Interviewer: The target is LolB, an outer-membrane lipoprotein from Shewanella amazonensis, and the binder is a nanobody.

The target sequence is: CSVTPKVALQPVSVENASDAKAWELKGKLLIRTNGDKVSANLFWLNTPDNAELRLTSMLGTTVLLLTQNRDGATLEVDGKRYSDLSPQRLLDGLSGFTLPIDALPFWITGQPMAGDEVEFDTLNRPKTIISADGEWTINISSWQTQSGAPVPRMLELTHASAVIKLQTNEWQALANATGSKGAR

The starting nanobody is: QVQLQESGGGLVQAGGSLRLSCTTSGFPSDVNRVSWFRQAPGEEREFVGRITRIFGLRRYADSVKGRFTISRDNAKNTFYLQMNSLKTEDTAVYYCAARVPFERTDYWGQGTQVTVSS

Here is the predicted structure of the unmutated complex.
Amino acid sequence: CSVTPKVALQPVSVENASDAKAWELKGKLLIRTNGDKVSANLFWLNTPDNAELRLTSMLGTTVLLLTQNRDGATLEVDGKRYSDLSPQRLLDGLSGFTLPIDALPFWITGQPMAGDEVEFDTLNRPKTIISADGEWTINISSWQTQSGAPVPRMLELTHASAVIKLQTNEWQALANATGSKGAR
Amino acid sequence: QVQLQESGGGLVQAGGSLRLSCTTSGFPSDVNRVSWFRQAPGEEREFVGRITRIFGLRRYADSVKGRFTISRDNAKNTFYLQMNSLKTEDTAVYYCAARVPFERTDYWGQGTQVTVSS
Repeated sequence: CSVTPKVALQPVSVENASDAKAWELKGKLLIRTNGDKVSANLFWLNTPDNAELRLTSMLGTTVLLLTQNRDGATLEVDGKRYSDLSPQRLLDGLSGFTLPIDALPFWITGQPMAGDEVEFDTLNRPKTIISADGEWTINISSWQTQSGAPVPRMLELTHASAVIKLQTNEWQALANATGSKGAR
Repeated sequence: QVQLQESGGGLVQAGGSLRLSCTTSGFPSDVNRVSWFRQAPGEEREFVGRITRIFGLRRYADSVKGRFTISRDNAKNTFYLQMNSLKTEDTAVYYCAARVPFERTDYWGQGTQVTVSS
């Protein structure tokens, strides 16, 4: 039998979050509505070909698992599995409001999307991002260095229906391992 | 076939309590949220509250927050609206509405009358 080598993602350093083609994030999420307040632990792996977003309760139980590849998305919640070509449709159908899933990976690393309005702090880093459609305001209250790059430590996403606060504990840039021939 | 049935309405004095039930059956997939609405005669339908599948997050209209509580019993496919400290302005027909994934409109029940007397 031959074994095909599997290229695994490896930790790397980057100068800016926008330089990472793949990354993982660990943090804490607080969702507040005017009737409830829920905390969860967040794990998010994002690569060019796929993504995995996992929310776990304070008791350690997986409450939500969203996976995506080029063929579509799957959402698992309460022991039920839902599939669609669009992760946006899955989240919209279950959250009761529209989360812009394509923008979140950028906003949580402090990157505005095309058409967003941006206010900068005194170190020329985004402080406030307003989505192009005006529906979301992202406030970044503190910054840190992770994988060599500045990334937000604390941010809030505000929408008419909910406020989502994210504390990013770890952000790790990832890249395919490259073999070096002939260590000398 | 999809069915939503509200029950538990009736006449109650101000300051009293009622619990409404919304029983769901026949849905093609699990319900991803249930909302309660109410409509008084001559008025537009008003949002009362909602519970979602993700985390069981609940949201209420300001007029009922602190007095009304939504809950669910997954084993019985039933959602509840517990209404406490009722006021005469809570008098209305109460509707539950359910939504399933991939749909932008709700399925509606027939409604149950709640009357709060002074």

Where do they meet?

Designer: The site spans LolB's strands, a loop around Asp36 and a helical stretch around Leu94. The nanobody's CDR2 loop covers the strands and loop, while CDR1 and CDR3 approach the helix. Numbering is sequential along each chain. Every structure, gain, loss and neutral result here is computed rather than measured.

Interviewer: What does R53K do in CDR2?

Designer: Predicted binding is much weaker. Arg53 forms a salt bridge with target Asp78 and a hydrogen bond to Tyr82, whereas the lysine variant cannot be placed reliably. Lysine keeps the charge, so arginine's reach and branched hydrogen-bonding group probably matter.

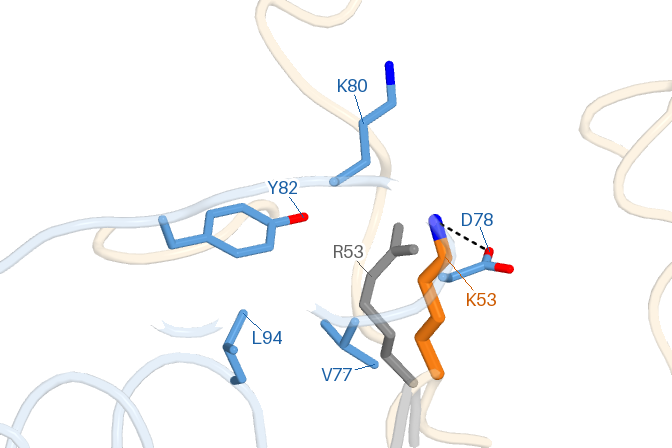
R53K near target Asp78 and Tyr82, with the old side chain gray, the new one orange and target residues blue. Only one of the repeated predictions is pictured each time, with dashes for its possible hydrogen bonds; the text follows the consensus of the predictions, so the two can differ.

Interviewer: And N32S, in CDR1?

Designer: Predicted binding is essentially unchanged, so Asn32 stays. Both small polar residues hydrogen-bond to the backbone of target Gly93 and rest against Leu94, which may make them interchangeable.

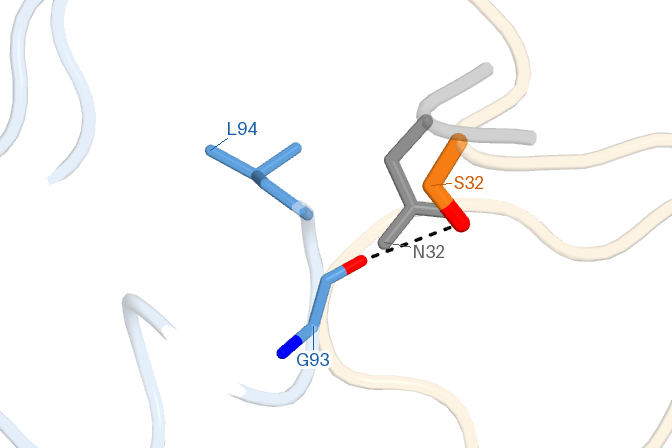
N32S beside target Gly93 and Leu94.

Interviewer: What about R58H in CDR2 with F102D in CDR3?

Designer: Predicted affinity is far lower, with no dependable pose. Histidine would probably lose Arg58's salt bridge to target Asp36, while aspartate puts a charge where Phe102 lies against target Arg89 and Leu90. Either could be responsible.

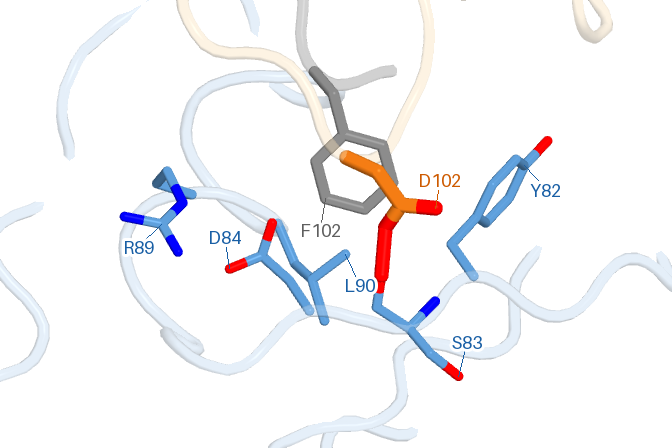
F102D near target Arg89 and Leu90.

Interviewer: How does F55Y fare in CDR2?

Designer: It sharply reduces predicted binding. Phe55 sits on a hydrophobic patch of the target's strands: Ile31, Val38, Ala40, Leu55 and Val63. The variant's placement is uncertain, but burying a hydroxyl among those side chains would plausibly be costly.

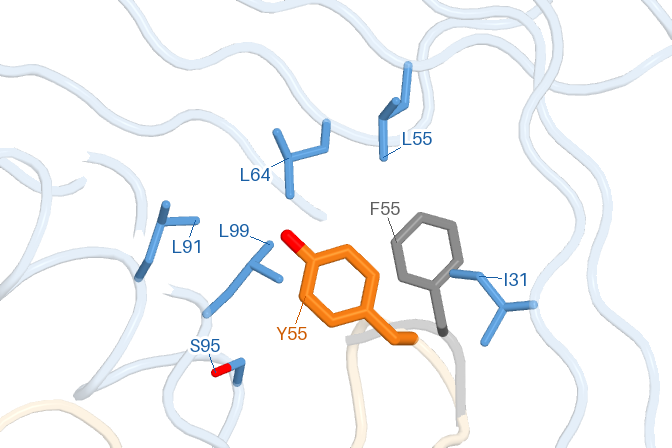
F55Y near target Ile31, Leu55 and Leu64, with the earlier binder overlaid on the variant's pose.

Interviewer: And N32H in CDR1 with P101I in CDR3?

Designer: Predicted binding is much weaker. Asn32 and Pro101 both touch target Leu94, and no convincing complex emerges with their replacements. Crowding by histidine or loss of proline's rigidity could explain it.

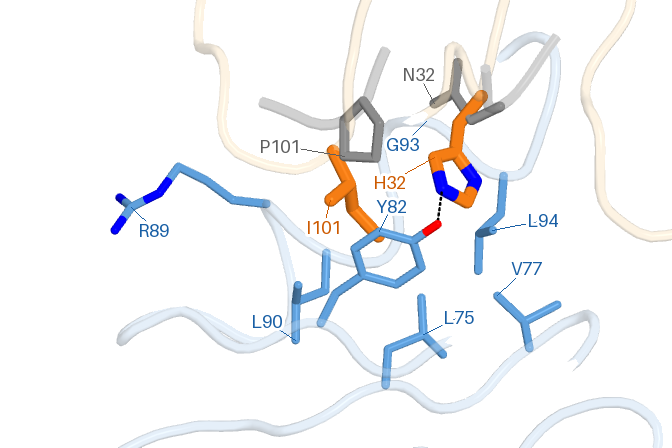
N32H and P101I around target Tyr82, Gly93 and Leu94.

Interviewer: What happens with F55L?

Designer: Predicted affinity is lower, though the drop is smaller than with tyrosine, and the pose is again unreliable. Leucine is hydrophobic too, so the strand patch seems to favor a broad, nonpolar ring.

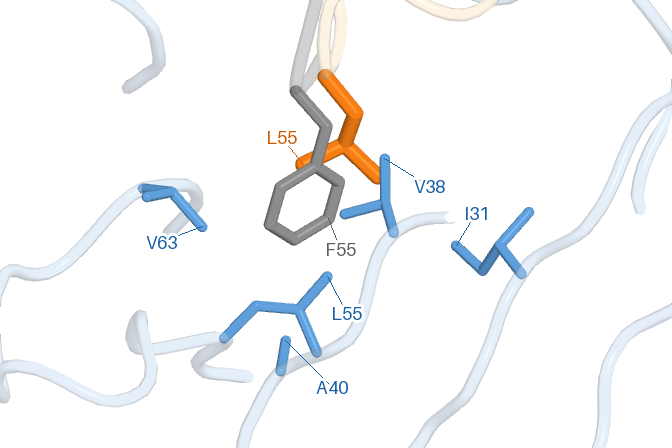
F55L among target Ile31, Val38, Ala40, Leu55 and Val63.

Interviewer: And S29D, in CDR1?

Designer: Predicted binding is improved, and this replaces the starting nanobody as the best design so far. Ser29 has no consistent partner, while Asp29 forms a salt bridge with Lys80 on a target strand, the likely source of the gain.

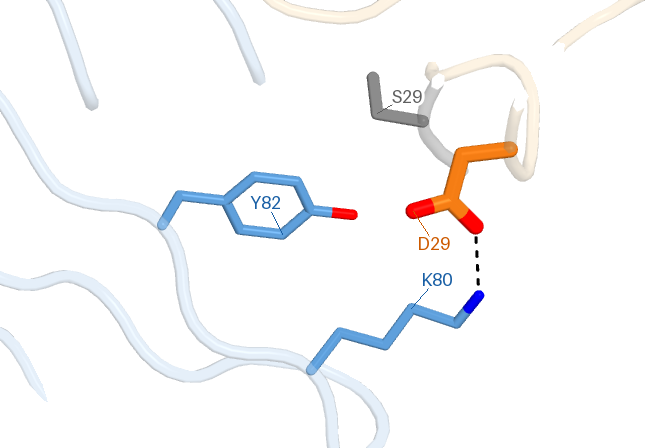
S29D beside target Lys80 and Tyr82.

Interviewer: What does R33Y do in the same loop?

Designer: Predicted affinity is much higher, so Tyr33 is carried forward with Asp29. Arg33 only grazes target Gly96, but tyrosine lies across Leu94, Ser95 and Gly96. Its flat ring probably fits the end of the helix better than a flexible, charged chain. Contacts also shift elsewhere, with Arg53 now touching target Val77.

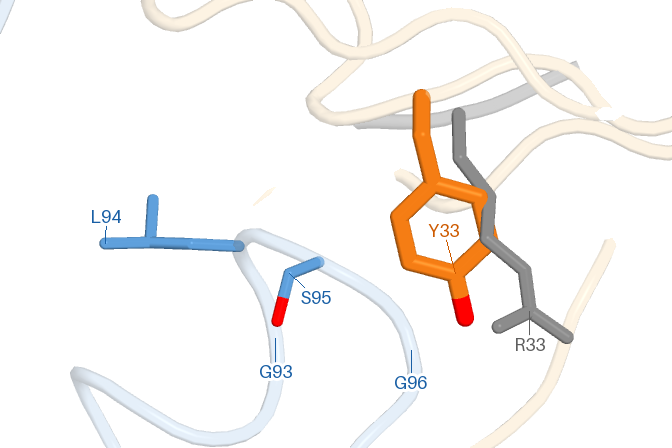
R33Y beside target Leu94, Ser95 and Gly96.

Interviewer: How about N32W with P101L?

Designer: Predicted binding is greatly reduced. Trp32 reaches target Leu75, Val77 and Tyr82, and Leu101 adds target Leu90. However, the hydrogen bond to target Gly93 disappears, as does Tyr33's contact with Leu94. Extra hydrophobic bulk apparently cannot replace the original fit.

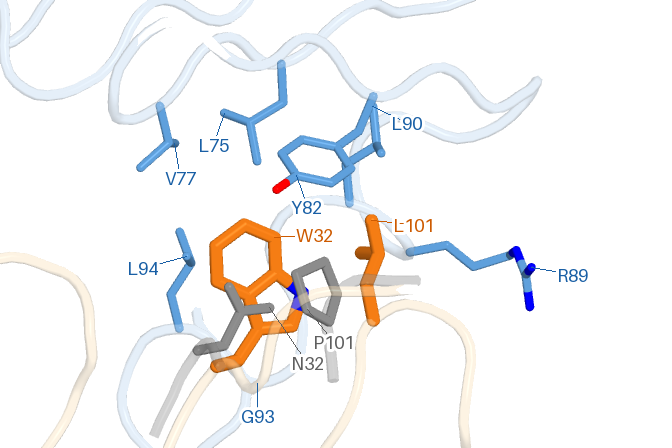
N32W and P101L among target Val77, Tyr82, Leu90 and Leu94.

Interviewer: And G56K in CDR2 with R104Y in CDR3?

Designer: Predicted affinity stays about level, and neither is kept. Position 56 only skims target Asp36 either way. Tyr104 hydrogen-bonds to target Asp84 and Arg89, where arginine makes little contact, but Phe102 loses its packing against target Ser83 and Leu90, perhaps cancelling the benefit.

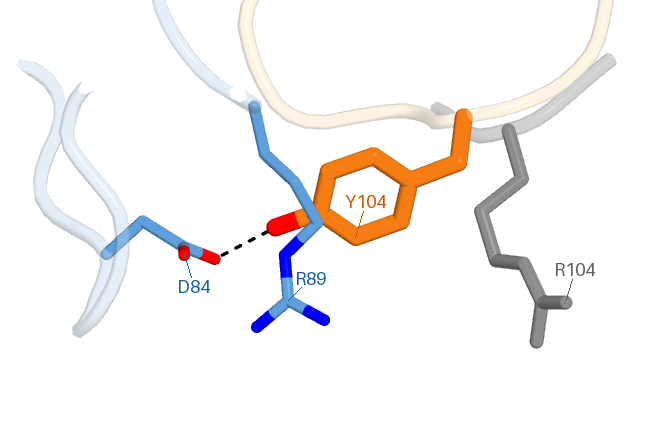
R104Y near target Asp84 and Arg89.

Interviewer: What comes of L57V, in CDR2?

Designer: Predicted binding is far weaker. Leu57 rests on target Ile31, Asp36 and Val38, whereas the variant docks differently, with Val57 against target Gln88, Ile101 and Asp102. The shorter, beta-branched valine may be unable to support the original arrangement.

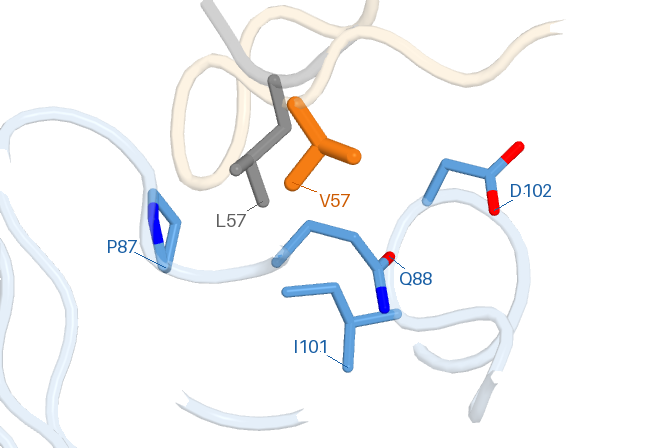
L57V near target Gln88, Ile101 and Asp102, with the earlier binder overlaid on the variant's pose.

Interviewer: And R59L, further along CDR2?

Designer: There is little change in predicted binding, and Arg59 stays. Arginine leans on target Thr33 and Ser161, while leucine merely brushes those loops. That packing looks dispensable, although a new salt bridge from binder Asp30 to target Lys80 may compensate.

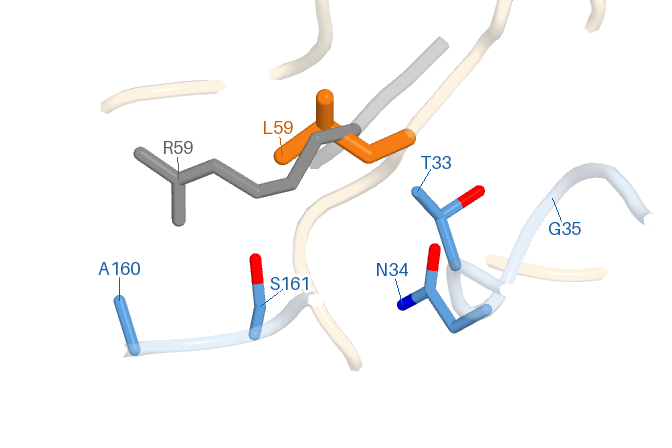
R59L near target Thr33, Asn34 and Ser161.

Interviewer: What about D29S with Y33K?

Designer: Predicted affinity is much lower, and no trustworthy pose results. The pair removes Asp29's salt bridge and Tyr33's ring. Given the earlier single substitutions, I suspect the ring matters more, but this variant cannot separate them.

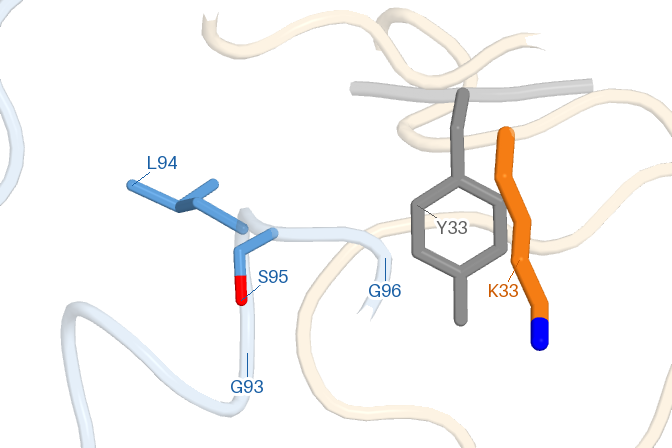
Y33K beside target Leu94, Ser95 and Gly96.

Interviewer: And D29L with F102N?

Designer: Predicted binding is stronger, making this the best design so far. Asn102 trades phenylalanine's packing against target Ser83 and Leu90 for a hydrogen bond to the Ser83 backbone. Leu29 makes no lasting contact, but neighboring Asp30 takes over the salt bridge to target Lys80. That lysine may simply need an acidic partner from either position. Neither substitution can be credited alone.

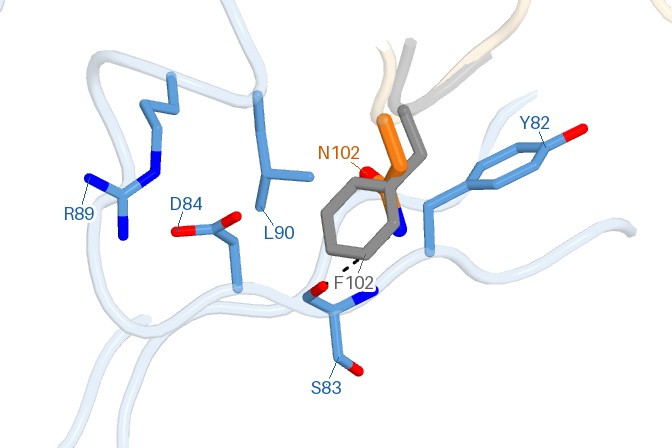
F102N near target Ser83 and Leu90.

Interviewer: How does N32V with F55L fare?

Designer: It greatly reduces predicted binding and leaves the pose uncertain. Valine's side chain cannot hydrogen-bond to target Gly93 as asparagine's can, and leucine removes the ring from the strand patch. F55L is unfavorable alone in the starting design, so valine's share is unclear.

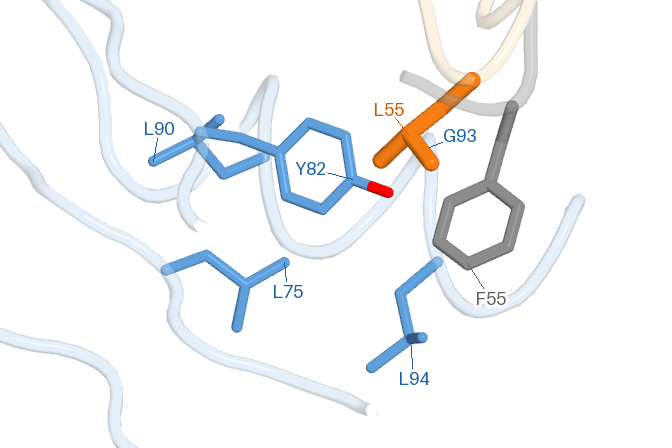
F55L near target Tyr82, Leu90 and Leu94, with the earlier binder overlaid on the variant's pose.

Interviewer: And T52E, in CDR2?

Designer: Predicted binding is effectively unchanged, so Thr52 remains. Threonine hardly reaches target Leu94 and Ser95, while the longer glutamate settles against Ser95. Tyr33 meanwhile loses contact with target Gly93 and Gly96, which may offset that.

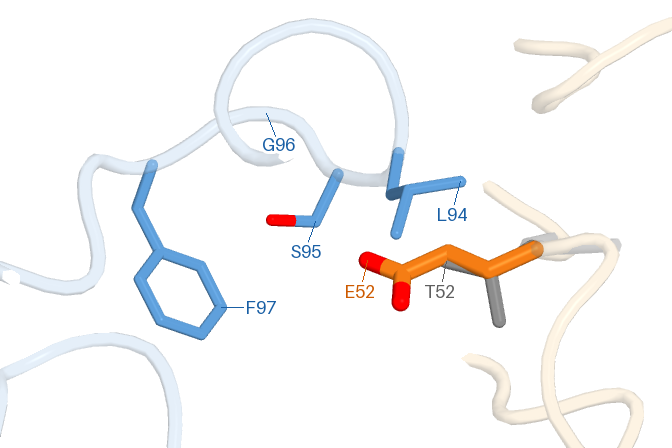
T52E beside target Leu94 and Ser95.

Interviewer: What does N32V with N102F do?

Designer: Predicted affinity is far lower. Val32 touches target Leu94 and Ser95 but lacks the hydrogen bond to Gly93. Phe102 gives up the bond to target Ser83, instead lying against Tyr82 and the helix and bonding to Gly93 through its backbone. Tyr33 also loses some helix contact. Earlier designs accommodate Phe102, which casts suspicion on valine without isolating it.

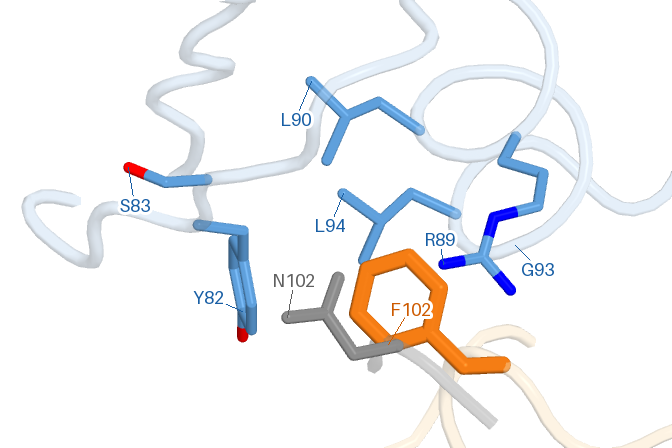
N102F among target Tyr82, Ser83, Leu90 and Gly93.

Interviewer: Which design comes out best overall?

Designer: The one carrying S29L, R33Y and F102N relative to the start. Its predicted binding is much stronger than the starting nanobody's, and its interface is modelled with confidence.

Its sequence is: QVQLQESGGGLVQAGGSLRLSCTTSGFPLDVNYVSWFRQAPGEEREFVGRITRIFGLRRYADSVKGRFTISRDNAKNTFYLQMNSLKTEDTAVYYCAARVPNERTDYWGQGTQVTVSS

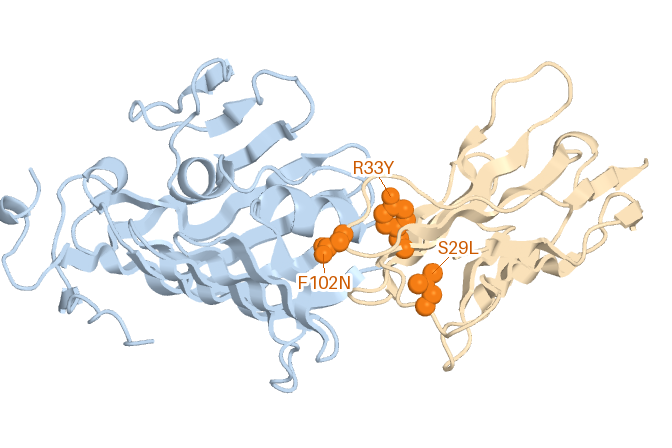
The final complex, with LolB pale blue, the nanobody pale orange and the side chains that differ from the start as orange spheres.

Interviewer: So what does this target want from a binder?

Designer: In CDR2, the predictions favor Phe55 and Leu57 on the target's hydrophobic strands, and Arg53 against target Asp78 and Tyr82. Arg58 holds the target loop at Asp36, though it is never changed alone. At the helix, they favor an aromatic Tyr33 and a small hydrogen-bonding residue, asparagine or serine, at position 32. An acidic CDR1 residue near target Lys80 also appears useful. Asn102 suits the target's Ser83 backbone, although its support comes only from paired substitutions.

Binder positions 52 and 59 look more tolerant. The predictions argue against lysine at 53, tyrosine or leucine at 55, valine at 57 and, less certainly, bulky or nonpolar residues at 32. At this site, even a conservative substitution can cost a great deal of predicted affinity, and added contacts do not reliably raise it.